# Side-chain replacements in a minibinder against an isochorismatase family protein

The target was an isochorismatase family protein from Micrococcales.

Target sequence: MTMHLEAPAALIVVDLQSATLASPFASPADDVVDVAAALVDAFHAHESVVVFAASTGTPRGQNAYGSEPRVFLPDHRVLAPALDVRESDVIVERAALSAFAGTDLAETLHDDGVTTVVVVGVATSFGVESTVRSAYDLGFHVVVASDAVTDLRAESNTHALTAVFPAIARVASSGDIVEALGRD

Starting binder: MSEERKKELREKYSEEEIEEAIERVEIVIENLKKAGIKVQSDEHLIQLGSIDAPPELIELGLEILKER

Here is the predicted structure of the unmutated complex.
Amino acid sequence: MTMHLEAPAALIVVDLQSATLASPFASPADDVVDVAAALVDAFHAHESVVVFAASTGTPRGQNAYGSEPRVFLPDHRVLAPALDVRESDVIVERAALSAFAGTDLAETLHDDGVTTVVVVGVATSFGVESTVRSAYDLGFHVVVASDAVTDLRAESNTHALTAVFPAIARVASSGDIVEALGRD
Amino acid sequence: MSEERKKELREKYSEEEIEEAIERVEIVIENLKKAGIKVQSDEHLIQLGSIDAPPELIELGLEILKER
């Protein structure tokens, strides 16, 4: 089963930043960052678009917990250094789950002719899933790197990867994605 | 938080849920330390521990951890 990435492809790295990486994820956040960084390196080497989405806080909508909206301080928005962010990379900031919500990301990817997005980051059933659902709704081919996502609960991560993403995306290992990128 | 509020929360949440909240707070503190991020306030600890959990439960966990 040889995977194909319909070109041009972009990598979207969701919320691998100081605040979110402190969260008690089911698997080590450092492992997700390391795999994401390898994908970033591969996309840079292939001169493909890399997008970093950073959260500035939570939206204003009420939730079941009665939580107040939150604003992350600047030192909570620092992207993980291992990601090797470049000046040429796209950075979007939003107080939302989806990297597309309230940002110019869709327009930016359209202007670059992007047809496929690869999504990585945290948390699998929050910012990642919302971004995957948005990209699908917008007509992108979507791929999720199964070894470059994690969630706060292992069962939430498994559910997204096995019950949600296959219906609206393809799920593949980072190794298969790098291999597919190199075939282009 | 008041002793009356702690009693209310201990009745609302199971001992398993409360222990999980304590563990979440411990993990958040450790992760911030590893990242070199100074803990600024209890509110920020609660925020980071309560992405998919009630903030009041995480606050209870923090209060209990402080007593230990």

All structures and binding effects here were computed, and only experiments could confirm them.

## E20Q

Glu20, in the binder's second helix, formed a salt bridge with the target's Arg153. Its replacement by glutamine was predicted to be neutral, so the starting design remained the baseline. Gln20 made no lasting contact, while binder Ser50 gained a hydrogen bond to target Arg70, perhaps offsetting the loss.

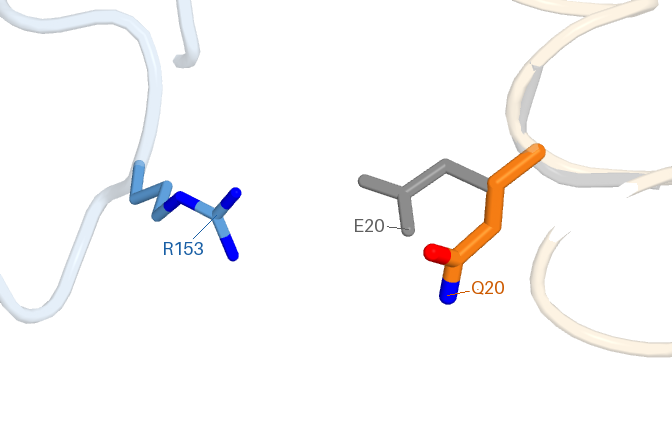
E20Q beside target Arg153, with the old side chain gray, the new one orange and the target blue. Only one of the repeated predictions is pictured each time, with dashes for its possible hydrogen bonds; only those that persist from model to model count as bonds in the text.

## L32V

This mutant shortened binder Leu32, which rested against target Ala22. Predicted binding was essentially unchanged. Val32 only grazed Ala22, and binder Pro55 lost contact with target Ser67, suggesting that neither contact was critical.

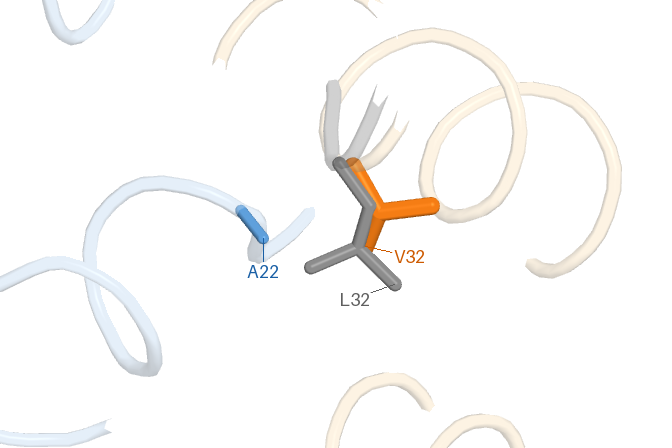
L32V beside target Ala22.

## I37K

Lysine replaced Ile37, a binder loop residue lying against target Ser18. The replacement was predicted to be tolerated. Lys37 found no steady partner, but new hydrogen bonds may have compensated, linking binder Asn31 to the target's Ser23 backbone and binder Gln40 to target His76.

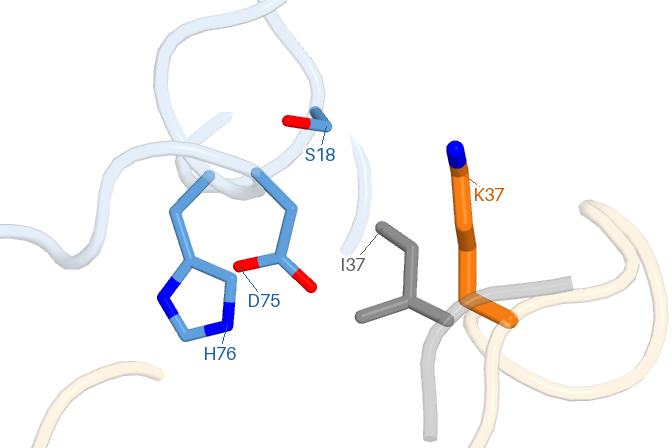
I37K with target Ser18, Asp75 and His76.

## I37N and D52L

Two binder loop residues changed together. Ile37 had touched target Ser18, while Asp52 had a backbone hydrogen bond to target Tyr65, contact with Leu152 and a salt bridge to Arg153. The predicted effect was negative. The binder could not be placed reliably. Leucine cannot form a salt bridge, a plausible cause, although the two replacements were not separated.

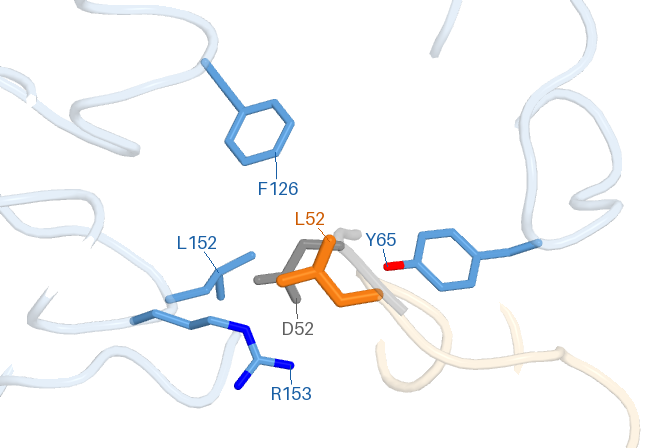
D52L with target Tyr65, Phe126, Leu152 and Arg153.

## N31T

Asn31, in the binder's second helix, lay against target Ala22 and hydrogen-bonded to its backbone. Threonine here was predicted to impair binding. No dependable binding geometry emerged, but the shorter, branched side chain probably could not reach the backbone as the amide had.

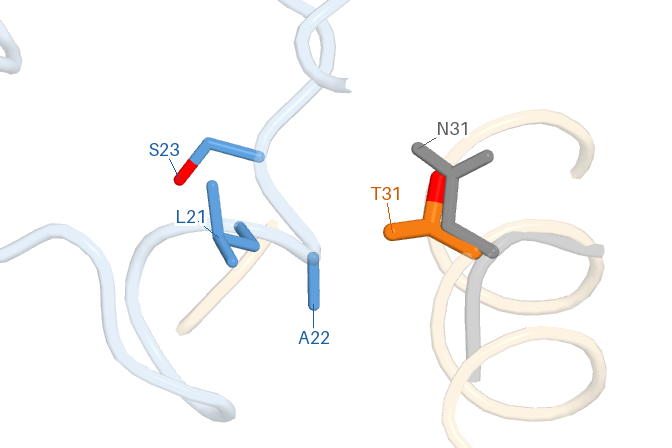
N31T with target Leu21, Ala22 and Ser23.

## E20A

Alanine replaced binder Glu20, the salt-bridge partner of target Arg153. The predicted effect was negligible. Ala20 held no contact, while binder Gln40 gained a hydrogen bond to target Asp75, and the binder's Ser50 backbone one to target Arg70. Together with E20Q, this suggested a dispensable salt bridge.

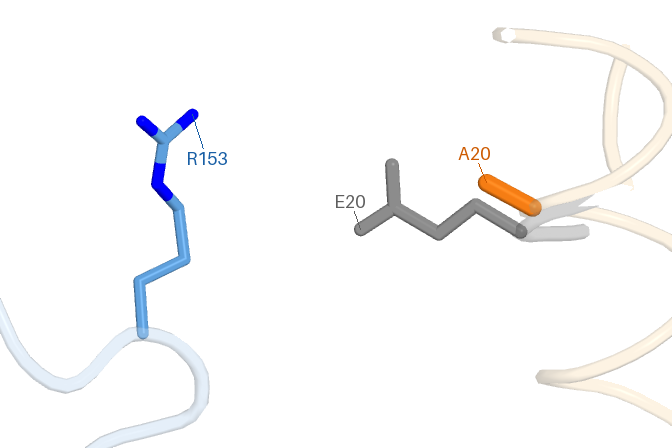
E20A beside target Arg153.

## V28F and Q47D

Binder Val28 skimmed target Ala22 and Pro24, and Gln47, in the binder's third helix, leaned on target Arg70. Replacing them with phenylalanine and aspartate was predicted to be neutral.

The binder shifted, bringing Phe28 against target Ala22 and Ser23, while Asp47 scarcely reached Arg70. Binder Arg24 and Ile37 gained contacts as His44, Leu48 and Ile51 lost theirs, so gains and losses may have cancelled.

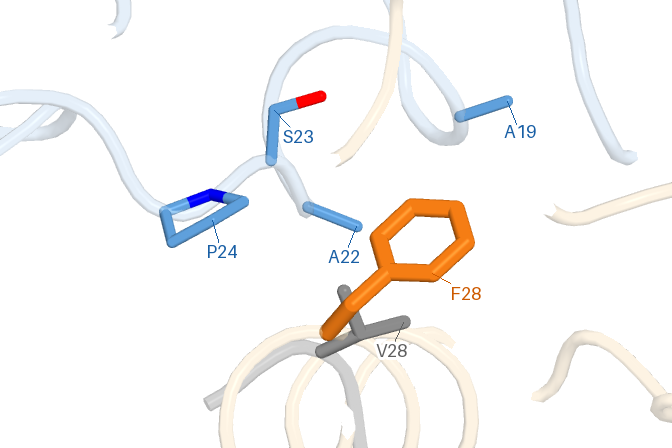
V28F with target Ala19, Ala22, Ser23 and Pro24.

## I51G

This replacement removed the side chain of binder loop residue Ile51, which sat against target Leu152. Predicted binding was stronger, and the mutant became the baseline.

Gly51 hardly met Leu152, but neighboring Asp52 now pressed against target Arg153 as well as pairing with its charge. Glycine allows backbone angles that isoleucine disfavors, which may have let the loop seat Asp52 more snugly.

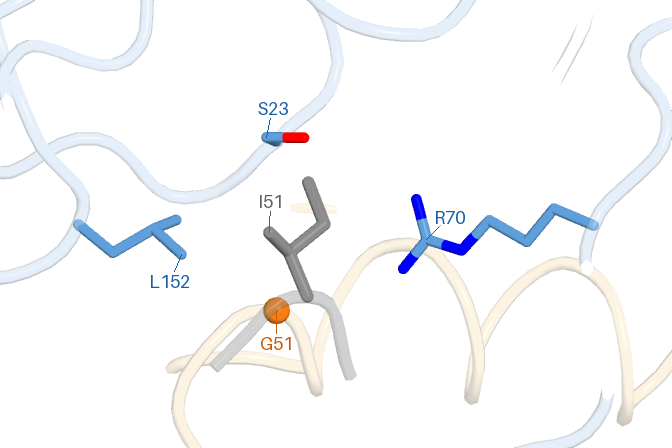
I51G with target Ser23, Arg70 and Leu152.

## R24Q and D52Y

Binder Arg24 touched target Pro24 and lay near the similarly charged Arg153. Binder Asp52 engaged target Tyr65, Phe126, Leu152 and Arg153. Changing them to glutamine and tyrosine was predicted to be severely damaging.

The complex could not be modelled with confidence. Any relief of charge repulsion was apparently outweighed, perhaps because bulky, uncharged tyrosine disrupted the aspartate's network, though R24Q could also have contributed.

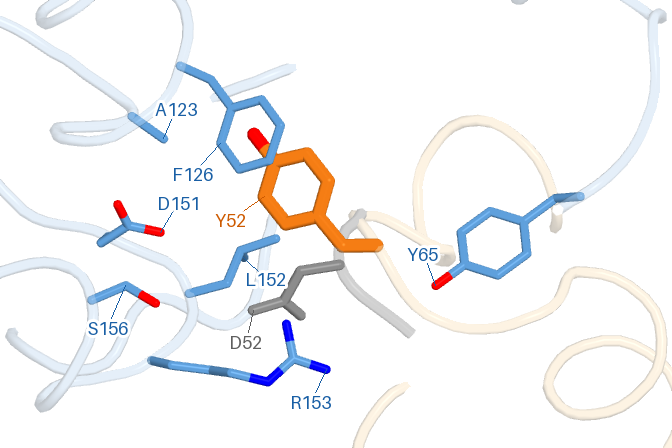
D52Y with target residues including Tyr65, Phe126, Leu152 and Arg153.

## H44F

Phenylalanine replaced His44 of the binder's third helix, which contacted target His76. The replacement was predicted to be deleterious.

Phe44 met target Ser18, Asp75 and His76, but the binder moved. Its Val28, Leu32 and Lys34 gained contacts, while Glu20 lost its salt bridge and Arg24 left target Pro24. The ring may have been accommodated at the expense of the overall fit.

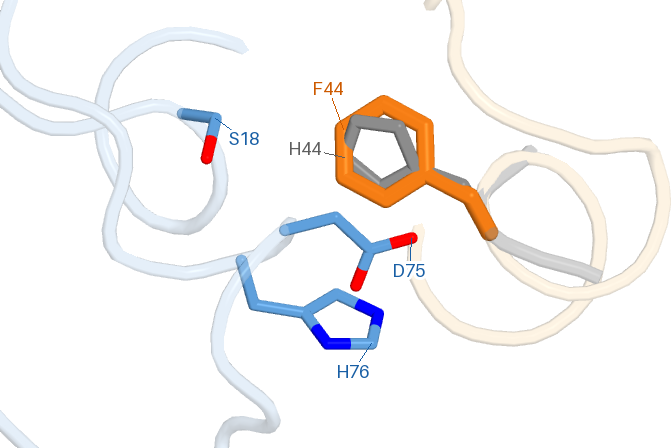
H44F with target Ser18, Asp75 and His76, the old binder overlaid on the new pose.

## L32V and A35I

In the binder's second helix, Leu32 touched target Ala22, whereas Ala35 had no stable contact. Shortening the first and enlarging the second was predicted to improve binding, and both replacements joined I51G in the baseline.

Ile35 covered target Leu21 and Ala22. Val32 only brushed Ala22, which binder Leu48 now reached. Since L32V alone had been neutral on the starting design, the added hydrophobic contact of Ile35 was the likelier cause, although the two may have cooperated.

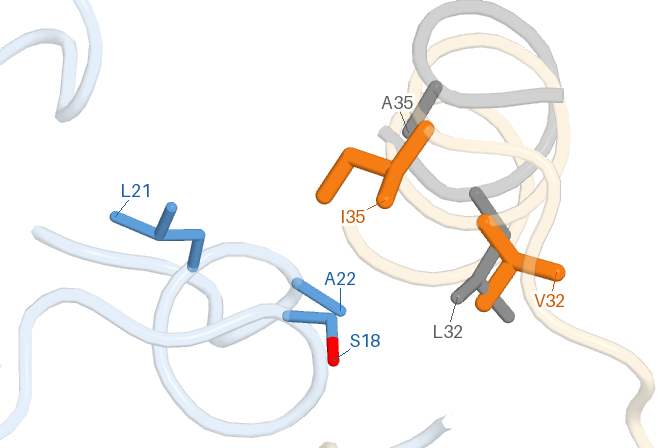
A35I and L32V with target Ser18, Leu21 and Ala22.

## N31S and I35Y

Serine replaced binder Asn31, which hydrogen-bonded to the target backbone at Ala22 and Ser23, and tyrosine replaced Ile35, which lay over target Leu21 and Ala22. Predicted binding was much weaker. No reliable arrangement was found. Serine may have been too short for those bonds, tyrosine too large for the patch, or both.

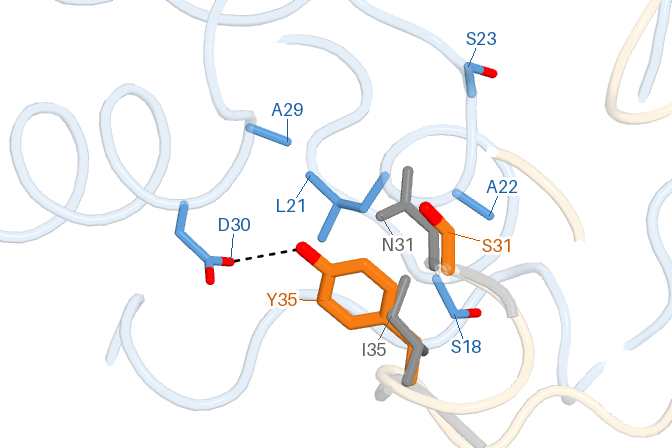
I35Y and N31S with target residues including Leu21, Ala22 and Ser23.

## R24Q and G49L

Both replaced binder residues faced target Pro24, Arg24 closely and Gly49 marginally. The predicted effect was strongly negative.

Gln24 and Leu49 both contacted Pro24, but binder Asn31 lost its hydrogen bond to target Ser23, Asp52 its bond to Tyr65, and Leu48 its contact with Ala22. Leucine may have wedged the surfaces apart, although its effect was not isolated from that of R24Q.

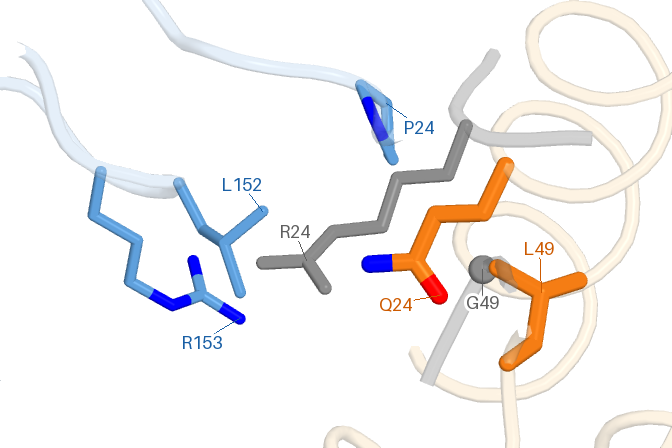
R24Q and G49L with target Pro24, Leu152 and Arg153.

## L48A

Leu48, in the binder's third helix, rested on target Ala19 and Ala22. Trimming it to alanine was predicted to be tolerated, and the baseline stayed unchanged. Ala48 made only glancing contact with target Ser23, Pro24 and Arg70, while binder Pro55 met target Ser67. The leucine's bulk apparently contributed little.

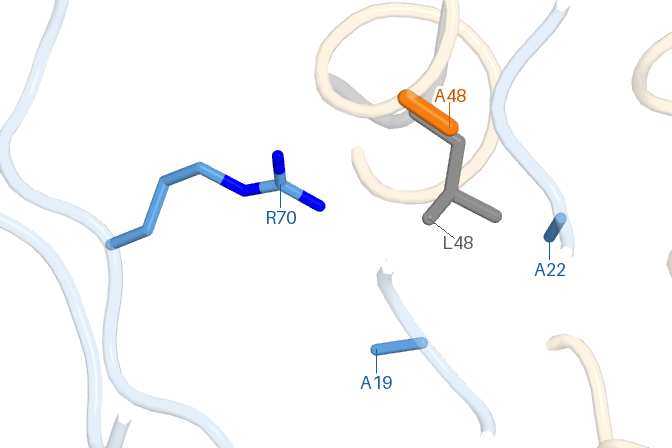
L48A with target Ala19, Ala22 and Arg70.

## V32D

Aspartate replaced binder Val32, which lightly touched target Ala22. This was predicted to impair binding greatly. Asp32 kept the same faint contact, so contacts did not explain the result. Possibly a charge was costly in these nonpolar surroundings, or aspartate destabilized the helix.

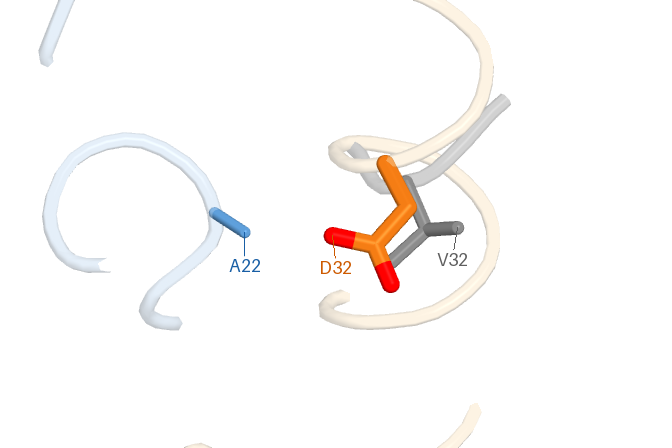
V32D beside target Ala22.

## H44F in the L32V, A35I and I51G background

In this baseline, binder His44 had no persistent target contact. Its replacement by phenylalanine was predicted to be advantageous and was kept.

Phe44 nestled against target Ala19, Arg70 and His76, while binder Leu48 lost contact with Ala19 and Ala22. This time the binder did not shift. The replacements at positions 32 and 35 may have steadied it enough for the ring to fit.

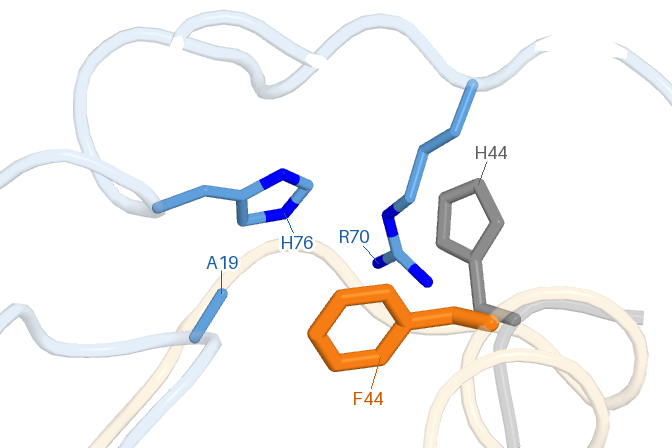
H44F with target Ala19, Arg70 and His76.

## L32V, A35I, H44F and I51G together

The best design carried these four replacements. Its interface was modelled confidently, and its predicted binding was far stronger than that of the starting binder.

Final binder: MSEERKKELREKYSEEEIEEAIERVEIVIENVKKIGIKVQSDEFLIQLGSGDAPPELIELGLEILKER

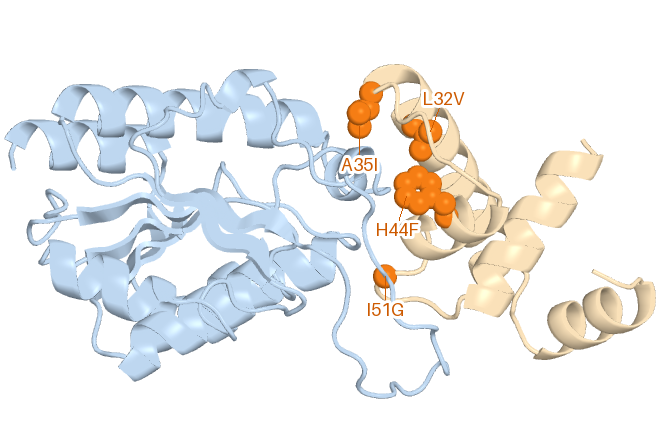
The final complex, with the target pale blue, the binder pale orange and the changed side chains as orange spheres.

## What the predictions favored

The predictions favored a binder helix lying along the target from Ser18 to Pro24, with Asn31 hydrogen-bonding to the target backbone and a medium-sized hydrophobic residue, Ile35, covering Ser18, Leu21 and Ala22. Binder position 32 suited a nonpolar side chain. An aromatic Phe44 against target Ala19, Arg70 and His76 was favored only once Val32 and Ile35 were present.

The other apparent anchor was the binder's small, acidic Asp52, preceded by a flexible Gly51 and engaging target Tyr65, Phe126, Leu152 and Arg153. Binder positions 20, 37 and 48 tolerated the single replacements tried.

The predictions argued against threonine at binder position 31 and aspartate at 32. Less certainly, because the evidence came from paired replacements, they also disfavored losing Asp52 or Arg24, serine at 31, tyrosine at 35 and a bulky side chain at 49.